Q: How can a helical minibinder grip a surface that mixes greasy side chains, charged groups and exposed backbone? That is the problem at this site on an alphaproteobacterial sulfite reductase, whose sequence here may be a single domain.

Target: MAKAFVTQIVSANDLMEGDVVYLTTAKTWSRDIDVASIADTPEQAETLLAIGEAQQEIIVGAYLIEIERLENGDLKPLHFREKYRLHGPSFDYLAQPIIPSNTSSGV

Starting binder: SSELLESLKEKFNMIKAQLKRILKNIDKLLERLEENEGKEGAEELEKEIYDAYVEYRNVVKELRKVKKEIQEAEAQQ

The two are predicted to dock like this:
């Protein structure tokens, strides 16, 4: 009666920057999914989620996402919503200043 | 002074809750979009999702502003 557990990681949005981040084994947050801390059991998933949820000063909207481990060791989200969240209406270019930054260091 | 700082911290927390609600709304819209892929109304859903992300970005800007106000109020103490 055992069901196969799908591997999971914790994702959230950076509170002050708004972009998608993943919980690492160092209990920090990275934009690089490949360094995410992996849960292979429901108990590990609950533990990781609690760690993420406790960091309310840094992130918002912590939740578990299902991932696929590729043969080369890379991680890939399984579901449409997570792929879209990264690549749909790109949050990165929405974070740009509305007022042109002609005096910024980005020249 | 002390009342202002407490009021600003409450506002900060309310804005954080608003960000969570926007993210949940985006999640629901994305579920609908996945179910309606290639159907009539998908373009309207994409617009709604885009608008929700614009709203999210604007609310993050408000959060940053309130954070600065809190820091300024704390510096006066």
């Amino acid at each position: 009666m055992a069901k196969a557990f799908v591997t999971q990681i914790v994702s959230a949005n950076d509170l002050m920057e708004g972009d998608v981040v993943y919980l690492t084994t160092a209990k920090t947050w990275s934009r690089d999914i490949d360094v995410a801390s992996i849960a292979d059991t429901p108990e590990q998933a609950e533990t990781l989620l609690a760690i993420g949820e406790a960091q309310q000063e840094i992130i918002v909207g912590a939740y578990l996402i299902e991932i696929e481990r590729l043969e080369n060791g890379d991680l890939k989200p399984l579901h449409f919503r997570e792929k879209y969240r990264l690549h749909g209406p790109s949050f990165d270019y929405l974070a740009q200043p509305i007022i042109p930054s002609n005096t910024s260091s980005g020249v | 002074s002390s009342e202002l700082l407490e009021s600003l911290k409450e506002k900060f927390n309310m804005i954080k809750a608003q960000l969570k609600r926007i993210l949940k709304n985006i999640d629901k819209l994305l579920e609908r979009l996945e179910e309606n892929e290639g159907k009539e109304g998908a373009e309207e859903l994409e617009k709604e999702i885009y608008d929700a992300y614009v709203e999210y970005r604007n609310v993050v800007k408000e959060l940053r502003k309130v954070k600065k106000e809190i820091q300024e109020a704390e510096a006066q103490q």

A: The starting design lays two helices across the site. Every structure and outcome here is computed, not measured. Swaps are always in the binder, each trial builds on the best design so far, and target residues are labelled as such.

Q: What happens with Lys65 to Ser?

A: No real change is predicted, so Lys65 stays. Neither side chain at this second-helix position makes lasting contact with the target.

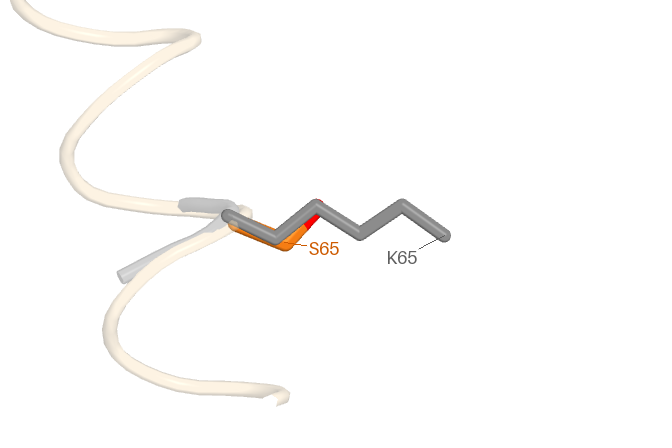
Lys65 to Ser, with the old side chain gray and the new orange; target residues, blue in close-ups, are too distant to appear here. The close-ups each come from a single predicted structure, whose polar contacts are dashed; the description keeps to bonds found in a majority of the models.

Q: And Tyr50 to Val, on the same helix?

A: It comes out level and is not kept. Tyrosine rests against target Leu94, while valine only grazes target Leu94 and Ile98, suggesting that the ring contributes little.

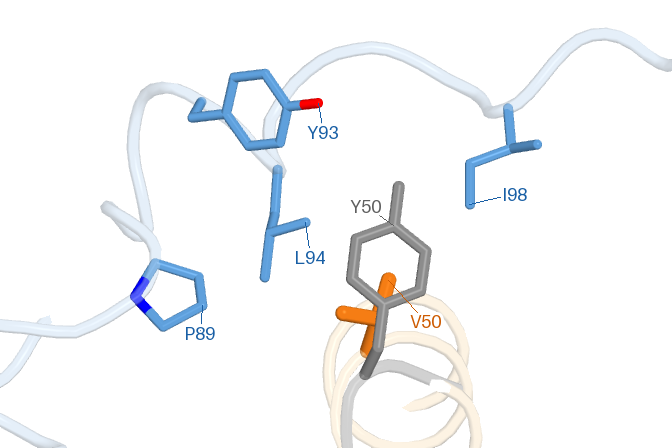
Tyr50 to Val, with target Pro89, Tyr93, Leu94 and Ile98.

Q: What about Arg64 to Phe?

A: That is a large predicted loss. This second-helix arginine lies against target Met16, hydrogen-bonds to its backbone and forms a salt bridge with target Glu17. A phenyl ring can make neither polar interaction, which may explain the loss, but the variant cannot be placed reliably, so its contacts are unknown.

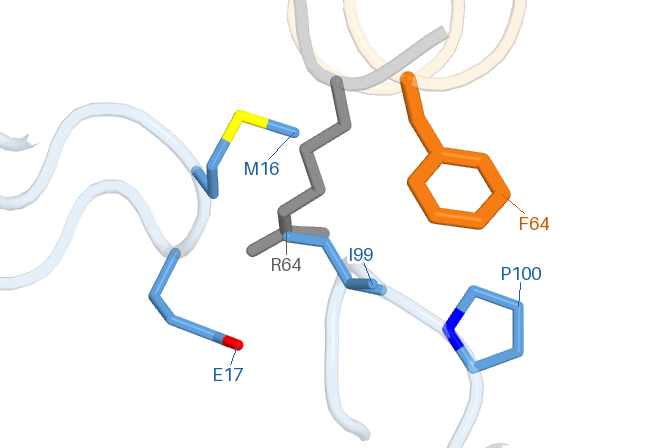
Arg64 to Phe, with target Met16 and Glu17.

Q: How do Lys16 to Arg and Val60 to Ile fare together?

A: They bring a predicted gain and carry forward. On the first helix, Arg16 keeps lysine's hydrogen bond to the target's Gln56 backbone and trades contact with target Leu15 for a salt bridge to target Glu57. On the second, the larger Ile60 settles against target Met16, which valine only brushes. Either swap could be responsible.

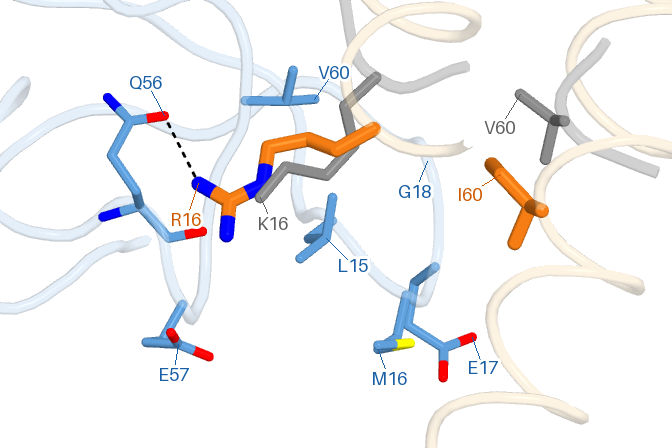
Lys16 to Arg and Val60 to Ile, with target Met16, Gln56 and Glu57.

Q: What comes of Tyr50 to Lys with Tyr56 to Asp?

A: The result is a tie, and both tyrosines stay. Position 50 only skims the target either way. Asp56 gives up the ring's contact with target Gly18, while binder Arg16 picks up target Ile59 and Val60, possibly compensating.

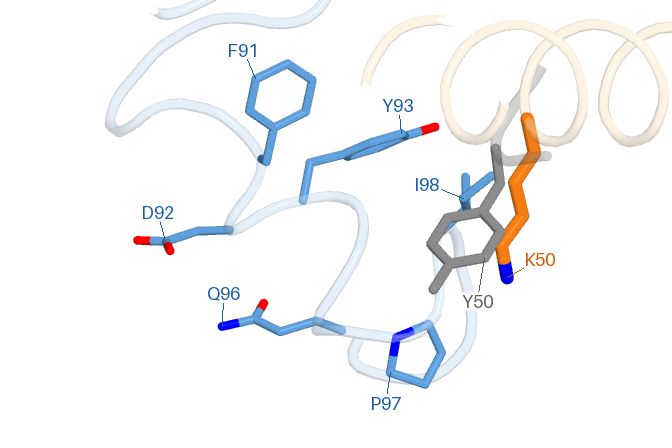
Tyr50 to Lys, with target Phe91, Tyr93 and Pro97.

Q: And Tyr56 to Lys with Ile60 to Leu?

A: This pair is far inferior by the score. Lys56 still meets target Gly18 and adds a hydrogen bond to its backbone, but Leu60 leaves target Met16 for that same glycine. Binder Leu33 also loses target Phe80. Poorer nonpolar packing may outweigh the new bond, though neither swap is isolated.

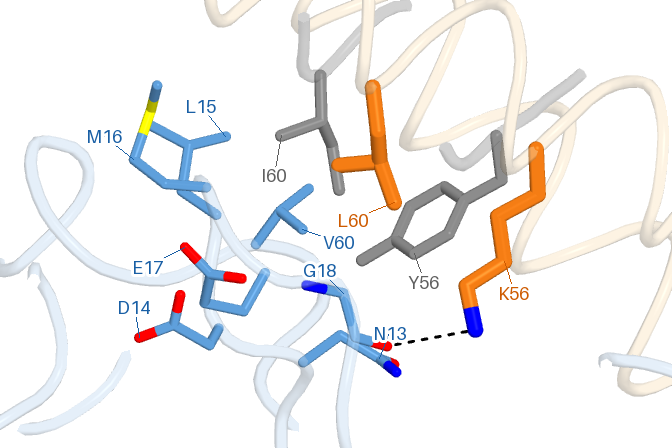
Tyr56 to Lys and Ile60 to Leu, with target Met16 and Gly18.

Q: What about Glu46 to Lys with Ile60 to Met?

A: A predicted loss follows. Lys46 reaches target Leu94, where glutamate has no stable partner, and Met60 spreads across target Met16, Glu17 and Gly18. However, binder Tyr56 loses target Gly18, and binder Arg64 loses its salt bridge. The longer methionine may disturb its neighbours.

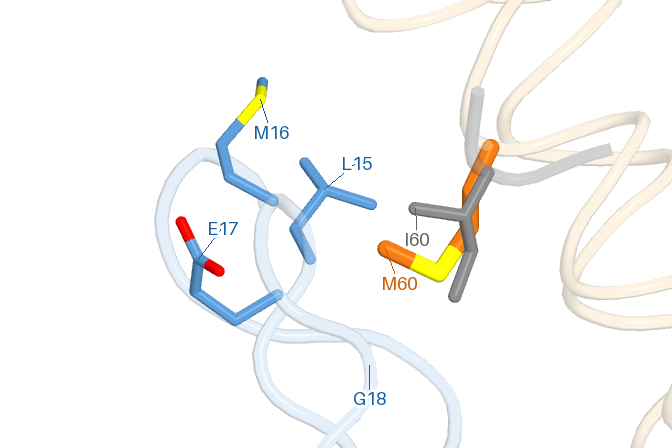
Ile60 to Met, with target Met16, Glu17 and Gly18.

Q: How does Lys20 to Arg with Val54 to Asn compare?

A: It is about even, so neither is adopted. Arg20 keeps lysine's contact with target Val60 and adds a hydrogen bond to target Gln56, without evident benefit. Position 54 engages the target in neither form.

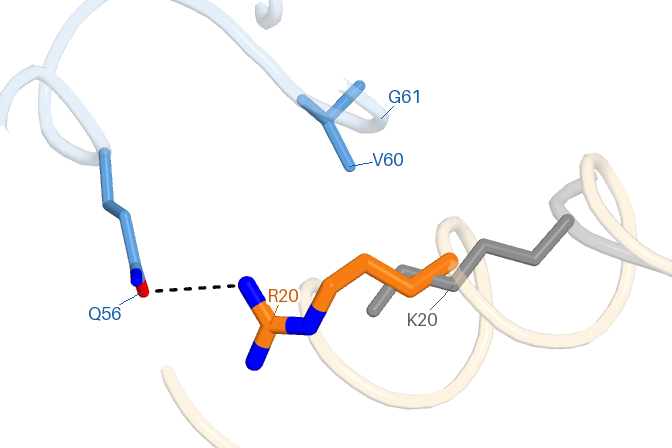
Lys20 to Arg, with target Gln56, Val60 and Gly61.

Q: And Glu37 to Phe with Arg57 to Lys?

A: The prediction hardly moves, and the best design so far stands. Glu37, in the binder's loop, brushes target Phe80, and Arg57 brushes target Leu94. Their replacements hold no contact, but there seems little to lose.

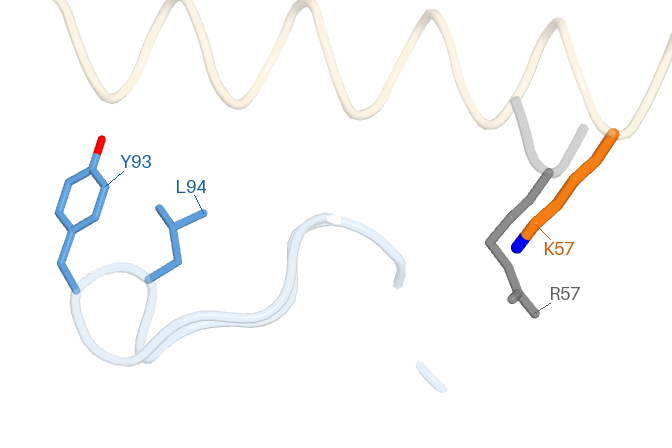
Arg57 to Lys, with target Tyr93 and Leu94.

Q: What do Lys20 to Tyr and Glu31 to Tyr do?

A: This first-helix pair is superior by the score and is kept. Tyr20 covers target Gly61 as well as target Val60, plausibly because a flat ring fits well over glycine. Unlike the unengaged glutamate, Tyr31 leans on target Arg81 and hydrogen-bonds to it. Binder Leu30 and Glu34 also gain contacts along that target helix. The credit cannot be divided between the swaps.

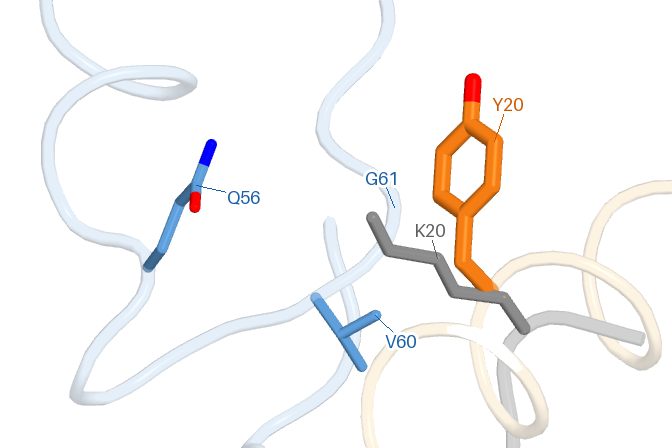
Lys20 to Tyr, with target Gln56, Val60 and Gly61.

Q: What about Asp27 to Arg?

A: It gives a predicted gain and joins the best design so far. From the middle of the first helix, aspartate scarcely reaches target Tyr63. Arginine lies against that ring and hydrogen-bonds to the target's Gly61 backbone, so its length and donor groups probably help. Binder Glu46 and Arg57 also come to rest on target Tyr84 and Phe91, respectively.

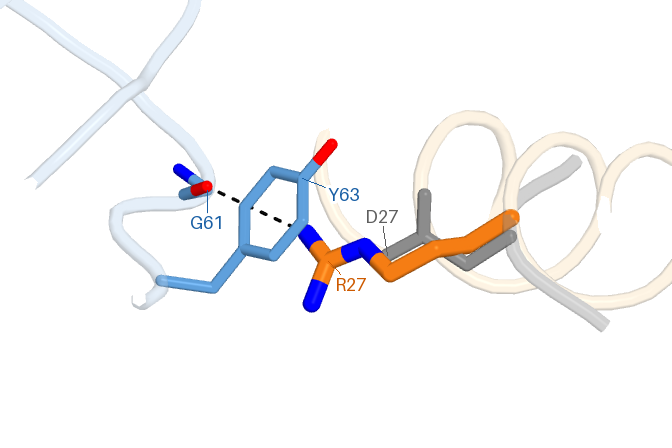
Asp27 to Arg, with target Gly61 and Tyr63.

Q: And Leu30 to Ile with Leu33 to Gly?

A: That design is inferior by the score. Ile30 retains leucine's contacts with target Tyr84 and Arg85, but Gly33 has no side chain to cover target Phe80 and Tyr84. Binder Glu34 and Glu37 lose target Phe80 too. Uncovering these rings is a likely cause, and glycine may also loosen the helix.

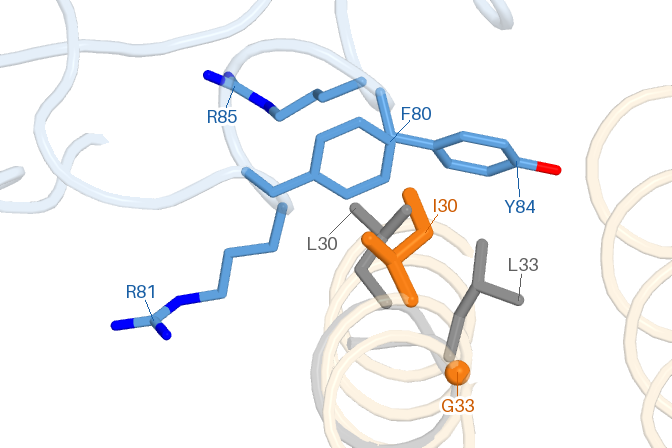
Leu30 to Ile and Leu33 to Gly, with target Phe80, Arg81, Tyr84 and Arg85.

Q: How does the trial of Glu34 to Arg with Tyr53 to His go?

A: The predicted loss is large. Glu34 forms a salt bridge with target Arg81 and hydrogen-bonds to the backbone there, whereas Arg34 only lies against target Phe80. Binder Tyr31 also loses target Arg81. His53 keeps tyrosine's contact with target Pro89 and adds target Gly88. Charge repulsion at position 34 is plausible, though histidine may share the blame.

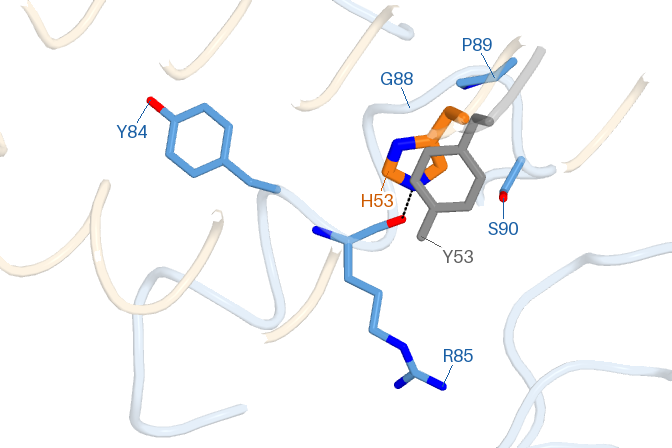
Tyr53 to His, with target Gly88 and Pro89.

Q: What about Arg27 to Ile with Glu37 to Asp?

A: By the score, it is far inferior. Ile27 still touches target Tyr63, but its side chain cannot hydrogen-bond to target Gly61. The shorter Asp37 drops the contact that Glu37 now makes with target Phe80, and binder Leu33 loses that ring too. These losses may add up.

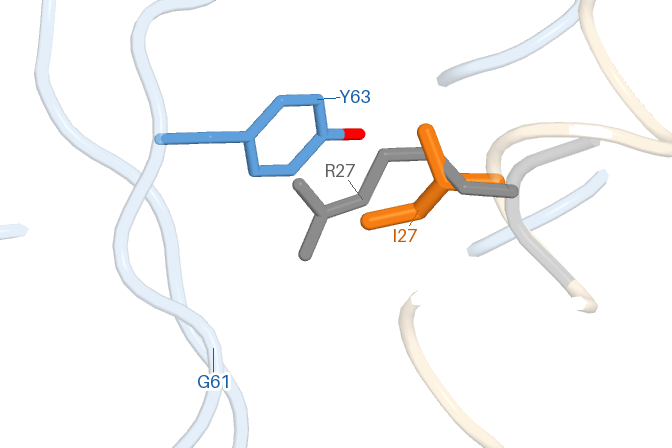
Arg27 to Ile, with target Gly61 and Tyr63.

Q: And Tyr20 to Ser with Leu23 to Trp?

A: Together they produce a large predicted loss. Ser20 loses target Gly61 and hardly reaches target Val60. Trp23 keeps leucine's partners, target Asn13 and Val60, and adds target Ile99. The binder shifts, however, and its Arg27 and Tyr31 lose their hydrogen bonds. Removing one ring while adding bulk nearby may spoil the fit.

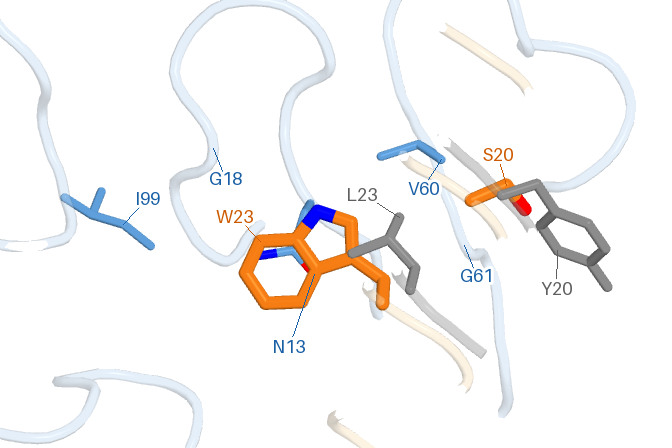
Tyr20 to Ser and Leu23 to Trp, with target Asn13, Val60, Gly61 and Ile99.

Q: What happens with Tyr31 to Trp and Lys67 to Met?

A: They make no appreciable difference and are left out. Trp31 stays against target Arg81 without tyrosine's hydrogen bond, suggesting that the ring matters more than the hydroxyl. Met67 lies on target Met16, as lysine does.

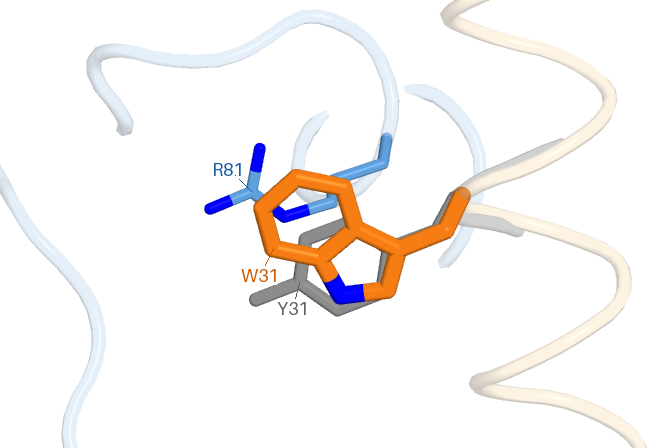
Tyr31 to Trp, with target Arg81.

Q: And Arg57 to Leu?

A: The two are comparable by the score, so Arg57 remains. Leucine exchanges contact with target Phe91 for target Pro89 and Leu94, apparently an even trade within that loop.

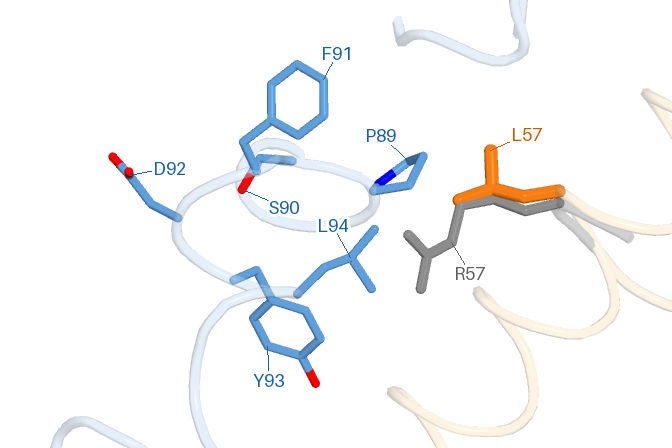
Arg57 to Leu, with target Pro89, Phe91 and Leu94.

Q: What about Glu46 to Thr with Arg64 to Gln?

A: The outcome is essentially unchanged, and neither is kept. Thr46 mostly withdraws from target Tyr84. Gln64 loses the salt bridge to target Glu17 but preserves the packing and backbone hydrogen bond at target Met16. Given the phenylalanine result, that hydrogen bond may matter more than charge. Binder Arg27 loses its bond to target Gly61, so that bond alone may not explain its value.

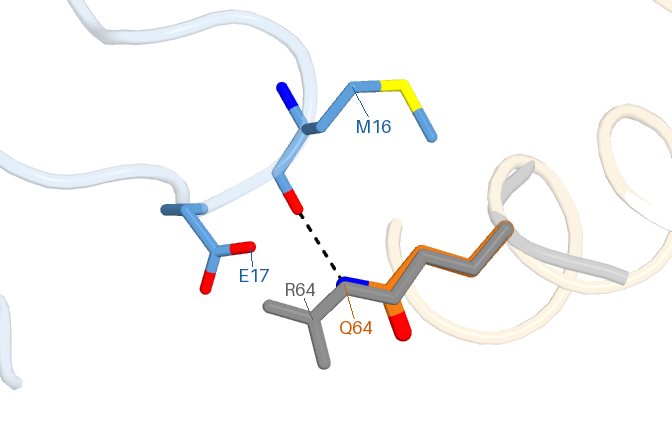
Arg64 to Gln, with target Met16 and Glu17.

Q: Which design is best overall?

A: It combines Lys16 to Arg, Lys20 to Tyr, Asp27 to Arg, Glu31 to Tyr and Val60 to Ile. It is far superior to the start by the score, with a confidently predicted interface, although binder Arg16 shows no firm contact in this model.

Final binder: SSELLESLKEKFNMIRAQLYRILKNIRKLLYRLEENEGKEGAEELEKEIYDAYVEYRNVIKELRKVKKEIQEAEAQQ

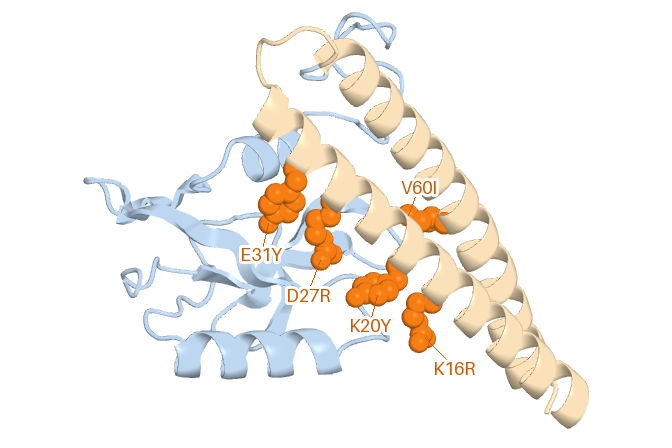
The whole final complex, with the target pale blue, the binder pale orange and side chains that differ from the start as orange spheres.

Q: What does this target want from a binder?

A: On the binder's first helix, the predictions favor a ring at position 20 over target Val60 and Gly61, leucine at 23, and arginine at 27 against target Tyr63, the only gain traced to a single swap. They also favor leucines at 30 and 33 over the target's Phe80 and Tyr84 patch, with an aromatic at 31 and glutamate at 34 meeting target Arg81.

On the second helix, they favor isoleucine at 60 against target Met16, and a long hydrogen-bonding side chain at 64 for that residue's backbone. Binder positions 50, 54, 57, 65 and 67 tolerate the swaps tried.

The predictions argue against phenylalanine at binder position 64. Less certainly, because the swaps come in pairs, they discourage leucine or methionine at 60, small residues at 20 or 33, extra bulk at 23, isoleucine at 27 and positive charge at 34. An added contact appears to be worth little if it unseats those already in place.